Engineer: What surface does this nanobody cover on the CRISPR-associated endoribonuclease Cas6 from Heimdallarchaeum?

Target: MRLKIFVEKVTDGPLNFNYQHWLASAILRKISESKKEVSQRLHRKTKFKYYNFSNLIIEKKQVSKKGLYFKEAFFYFVSIDNDFLDGLATGVFKDLKFHLGAQQFIVKRIKVEDNEDIKSECTLRTLSPVYTKTLRKNKEGKLKPYDLTPKDLKFNENLHRNLLERYYRYYGRKPKQDFFEITKIHTLKLMRVLIKNSYRRCTLMTFDVQAGKELLEFAYNTGLGEKTGLGFGCIEVVE

Starting binder, our first baseline: EVQLVESGGGLVQAGGSLRLSCVASGITIGNNPLAWYRQPPGNERDWVATIIRDRANYADSVKGRFTVSRDNAKNTLYLQMNSLEPEDTATYYCWDLYYGIWGQGTLVTVSS

Backbone model:
């Protein structure tokens, strides 16, 4: 299930292009302020998060060197855990206002969107960048992180392995069909995104996939790749 | 024309019960996120309860005493209020966040 959250920017200044970590903080604050029990689960240090969100989707914007100028936007919040969905909505009902850096926003509307019937062969589009990495030896023989792109053979393998691991950890069982293959990429944009103190290489794409239905539903409801709880790897079905 | 209309308010003694209704017209409330708020006399509006589909969440001050429900066949949101206290005295409003609309409010007065 996903919430479509419509927001209005009430300040006139530009939004910084690297707003994603501020959006993550705003979402977590809303959930934290909803219920004590949900707040405790949210702040528990865990390897995987079972919620995800998109970037801001802005239809009418002006792009400048200083950032984004716009009035209206929306984003999706997604989870397989109803406590986080209800937590976000309750936090929004308690206080419609939030900020992303110096820019102030108000939530105008929330729409509940049901899960789509996701087929094992479909076209997907990223609503936020996909992040996945491997370790590679550098010139000195030390293992260092290497940010994968769709041009790397390990890209598909790592997305598949990550999805299986998250699925198994959540359900305590394997999916009935455990395959995942990107069969065609229609559009591809590489971008650098600030994660903590470093810029990481991430992928926006529209792509065809063949995968187990349970794995695709899990990816739709939790995100694809790493750092999904920070808003990476949010996807939608394209028809 | 789209509106929400609250009813069922009135004067009640402490420890009593009331059931508020919020009837929607011109829209279908469906599975929309809906909420109850209250505004005590001379104070700011406070959140009371939220319902998303069949899942309800409550403010700590009303948990265990108030129950929110919806009847989609009647296009109506309900608030059952039990064990009422003088601090529950307020005008009660329903809100549909998807359509961004408020009801007119219904006054609840709890006497000691």

Analyst: It covers a helix and a neighbouring strand, where target F93, L96, I110 and V112 form a hydrophobic patch with charged residues around it. All structures and outcomes here are computed predictions, untested by experiment. Numbering is sequential along each chain, with no antibody scheme.

Engineer: Binder I52 touches target A89, and binder L97 lies against target F93, R109 and I110. Does I52->H/L97->E make a better binder?

Analyst: No, a far worse one is predicted, with no reliable placement on the target. Losing hydrophobic contact is a plausible cause, but either replacement could be responsible.

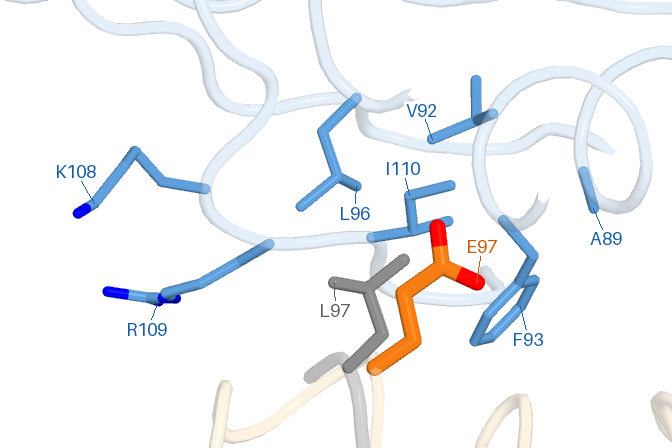
L97->E overlaid on the earlier pose near target F93, R109 and I110, with the old side chain gray, the new orange and target residues blue. Dashes in these pictures mark polar contacts in a single prediction; some don't hold up in repeat predictions, and the text doesn't count them.

Engineer: Binder Y98 rests against target I110 and K111. Is Y98->E a help, a hindrance or neither?

Analyst: Neither, by prediction, so the baseline stays. Glutamate still touches K111, and its backbone hydrogen-bonds to target R109 and I110. The ring seems dispensable.

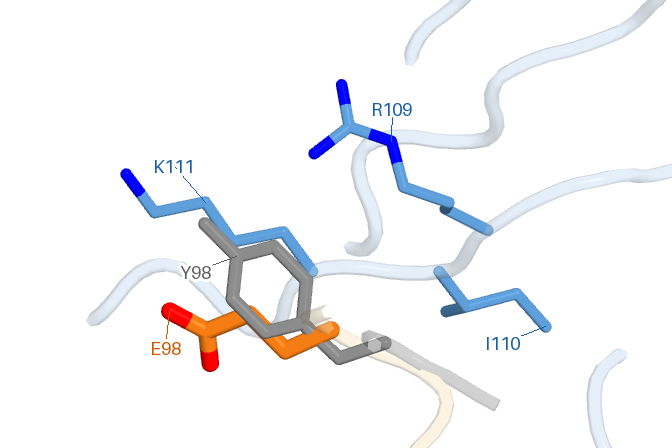
Y98->E beside target R109, I110 and K111.

Engineer: Binder P33 meets target F93, I110 and V112, while binder N57 hydrogen-bonds to target K35. How does P33->F/N57->Q rank against the baseline?

Analyst: The baseline is predicted to bind far more strongly. Phenylalanine adds target L3 and A89, and glutamine keeps the K35 bond, but binder I52, R55 and Y98 each lose some packing. The ring may displace its neighbours, though its effect is not isolated.

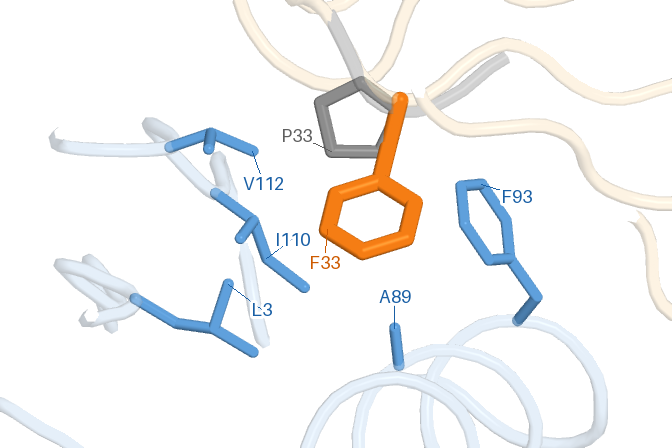
P33->F among target L3, A89, F93, I110 and V112.

Engineer: Binder A35 sits against target F93. Does A35->V improve binding?

Analyst: No, the prediction is roughly neutral, and alanine stays. Valine still meets F93, as binder W47 now does, but binder P33 loses F93 and I110. The extra bulk seems merely to redistribute contact.

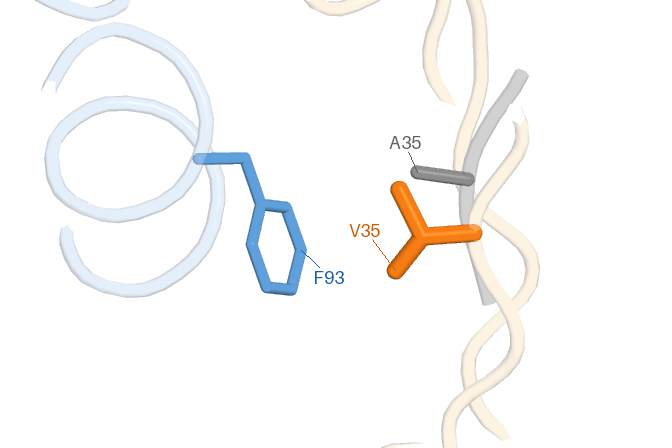
A35->V beside target F93.

Engineer: Binder R55 touches target N82 and forms a salt bridge with D86, and binder N57 bonds to target K35. Does R55->G/N57->E make the binder better?

Analyst: No, it is modelled as far worse. Glutamate gains a salt bridge to K35, but glycine hardly reaches D86, and binder R53 switches from target D114 to D86. Disrupted arginine pairing may be the cost, though both replacements remain suspects.

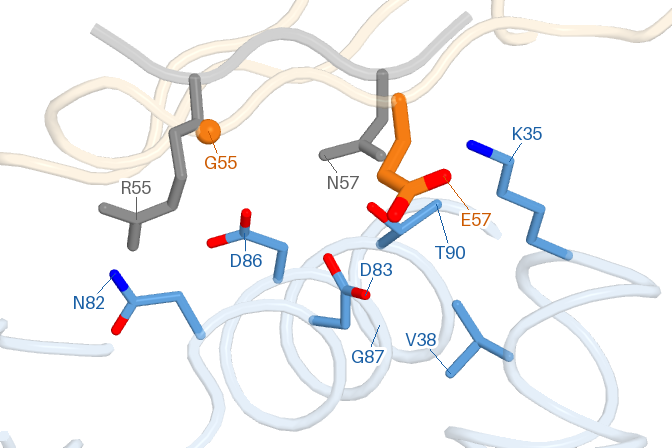
R55->G/N57->E near target K35, N82, D86 and T90.

Engineer: Binder L34 only grazes target F93. What is your verdict on L34->I?

Analyst: Neither help nor hindrance to predicted binding, so it is not kept. Isoleucine stays just as peripheral, and new contacts from binder N32 and L97 bring no evident gain.

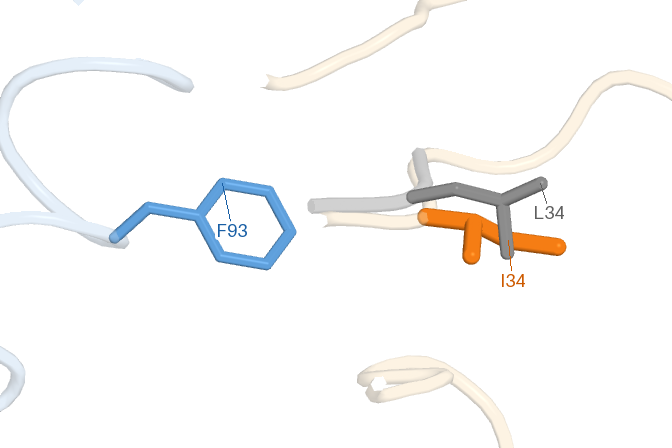
L34->I near target F93.

Engineer: Return to binder L97, against target F93, R109 and I110. Which binds more strongly, L97->E alone or the baseline?

Analyst: The baseline, by a wide predicted margin. The variant has no dependable bound position, so this replacement is damaging even without I52->H. Burying a carboxylate beside F93 probably strips away its water while sacrificing leucine's hydrophobic fit.

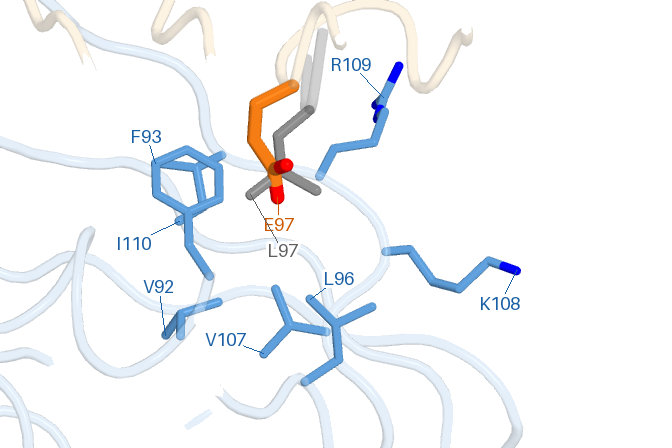
L97->E near target F93, L96, R109 and I110.

Engineer: Binder L34 skims target F93, and binder G100, in CDR3, has no lasting contact. Does L34->M/G100->N improve binding?

Analyst: Yes, the prediction improves, and this becomes the baseline. Methionine still only skims F93, while asparagine hydrogen-bonds to the backbone of target K108. That added hold on the strand is a likely explanation, but methionine may contribute too.

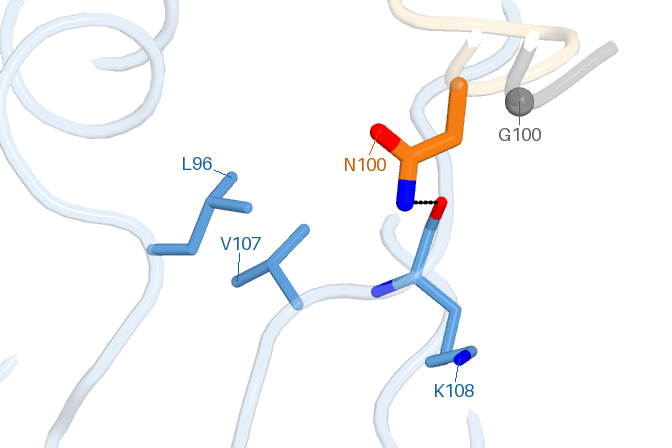
G100->N beside target L96, V107 and K108.

Engineer: Binder I52, in CDR2, now contacts target D86 and A89. Does I52->L make a better binder?

Analyst: No, it is predicted to be no different, so isoleucine stays. Leucine also reaches target L3, L85 and V112, and binder R55 hydrogen-bonds to target N82. The contacts do not explain the lack of gain.

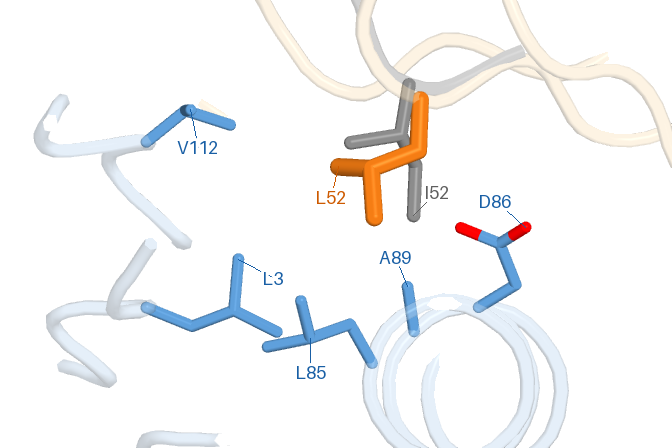
I52->L among target L3, L85, D86, A89 and V112.

Engineer: Binder M34 brushes target F93, while binder R55 meets target N82 and pairs with D86. Does M34->L/R55->N help, hinder or do neither?

Analyst: It is a large hindrance to predicted binding. Leucine remains marginal, and the short, neutral asparagine scarcely reaches N82 or D86. Both variants lacking R55 fare badly, which suggests its salt bridge matters, though each carries another replacement.

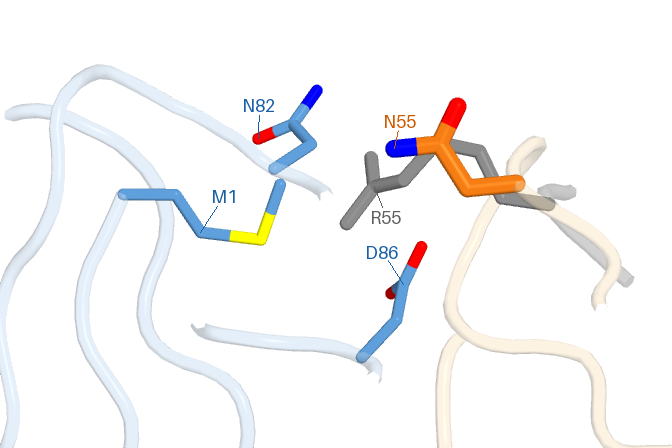
R55->N near target M1, N82 and D86.

Engineer: Binder Y58 has no stable contact, and binder Y98 lies against target I110 and K111. Rank Y58->D/Y98->D against the baseline.

Analyst: The baseline is expected to bind more strongly. D98 forms a salt bridge with target R109, and D58 just brushes target K35, so the contacts leave the decline unexplained. Since glutamate is tolerated at 98, losing Y58 might unsettle the binder itself.

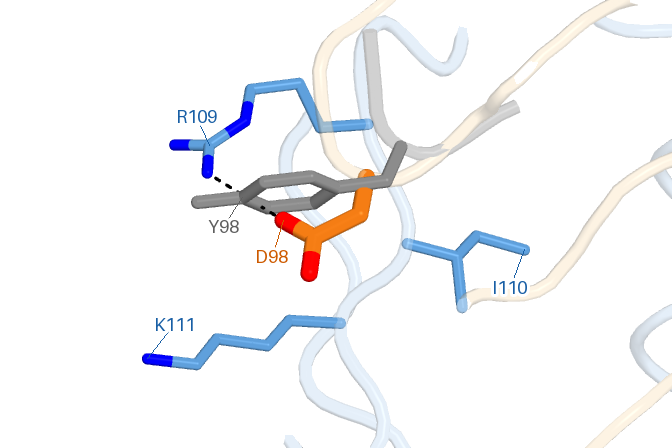
Y98->D beside target R109, I110 and K111.

Engineer: Binder G30, in CDR1, makes no consistent contact. Does G30->K improve binding?

Analyst: Yes, predicted binding improves, and K30 joins the baseline. Lysine makes no consistent contact either, so an effect on loop shape or long-range charge is only a guess.

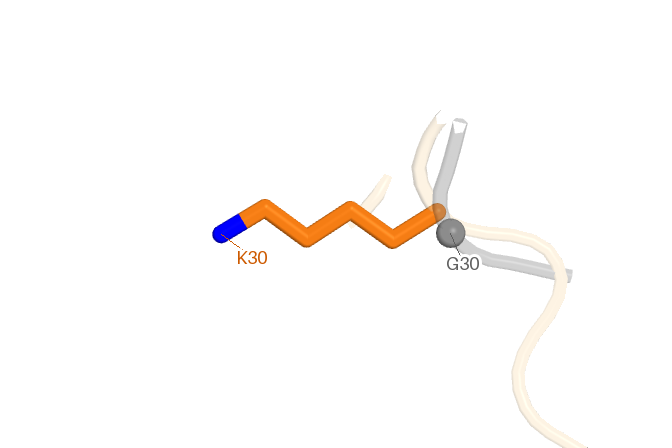
G30->K, with no target residue close enough to draw.

Engineer: Binder K30 stays clear of the target, and binder M34 grazes target F93. Does K30->G/M34->L make a better binder?

Analyst: No, a worse one is predicted, so both residues stay. Their own contacts look unchanged, but binder N100 loses its bond to target K108. Undoing the favorable lysine could account for the decline, leaving methionine's value uncertain.

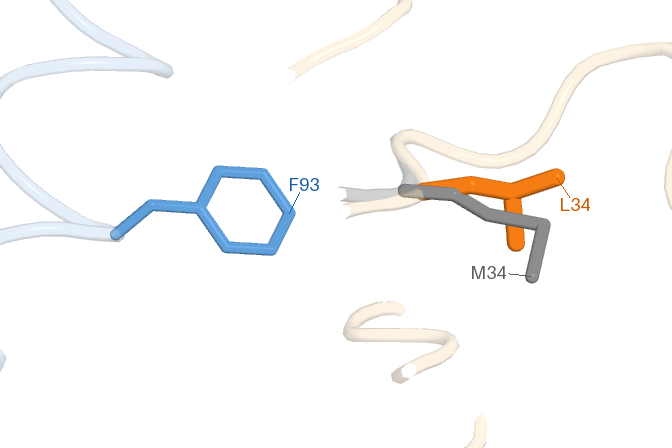
M34->L near target F93.

Engineer: Binder I52 touches target D86 and A89, and binder Y98 now rests only on target K111. Your verdict on I52->L/Y98->A?

Analyst: A help to predicted binding, and both enter the baseline. Leucine meets target M1, L3, L85 and D86, alanine hardly touches the strand, and binder L97 gains target L96. Since I52->L alone is neutral on an earlier baseline, trimming Y98 may let CDR3 settle, or the replacements may work together.

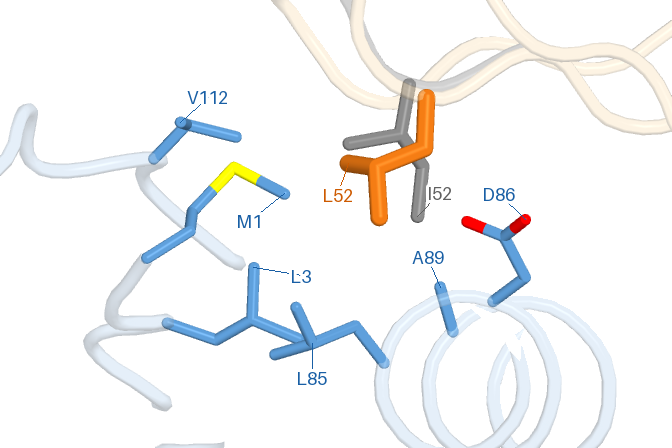
I52->L among target M1, L3, L85 and D86.

Engineer: Binder L52 lies against target M1, L3, L85 and D86, while binder A98 skims target R109, I110 and K111. Which is stronger, L52->F/A98->L or the baseline?

Analyst: The baseline is predicted to bind far more strongly. Phenylalanine trades M1 for target V112, and leucine meets K111. Binder R55 loses its hydrogen bond to target N82, and binder L97 loses target L96. As position 98 has room for tyrosine, crowding at 52 seems likelier, but is not isolated.

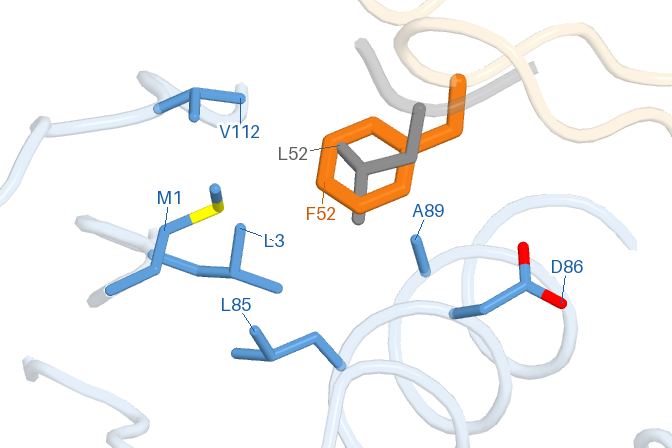
L52->F among target M1, L3, L85, D86 and V112.

Engineer: Which design comes out best overall?

Analyst: The one carrying G30->K/L34->M/I52->L/Y98->A/G100->N. It is predicted to bind far better than the start, with a confidently modelled interface.

Its sequence: EVQLVESGGGLVQAGGSLRLSCVASGITIKNNPMAWYRQPPGNERDWVATILRDRANYADSVKGRFTVSRDNAKNTLYLQMNSLEPEDTATYYCWDLAYNIWGQGTLVTVSS

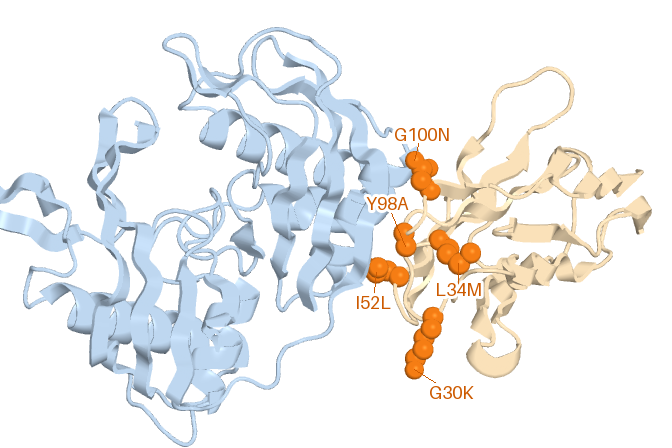
The whole final complex, with the target pale blue, the binder pale orange and side chains that differ from the start as orange spheres.

Engineer: So what does this target want from a binder?

Analyst: The predictions favor a snug, largely hydrophobic cradle for target F93, formed by binder P33, A35, T50, W95 and L97, with the clearest evidence for leucine at 97. From the binder's framework, Y37 hydrogen-bonds to the F93 backbone and W47 covers target T90 and K94.

Around that core, they favor long, positive side chains, with binder R55 pairing with target D86 and binder R53 with target D114. Binder N57 and N100 supply hydrogen bonds to target K35 and the K108 backbone, respectively. Leucine at binder position 52 does well together with alanine at 98, and lysine at 30 helps without steady contact.

They argue most directly against a negative charge at 97. On the less certain evidence of paired replacements, they also disfavor shortening R55, placing rings at 33 or 52, and putting aspartates at both 58 and 98.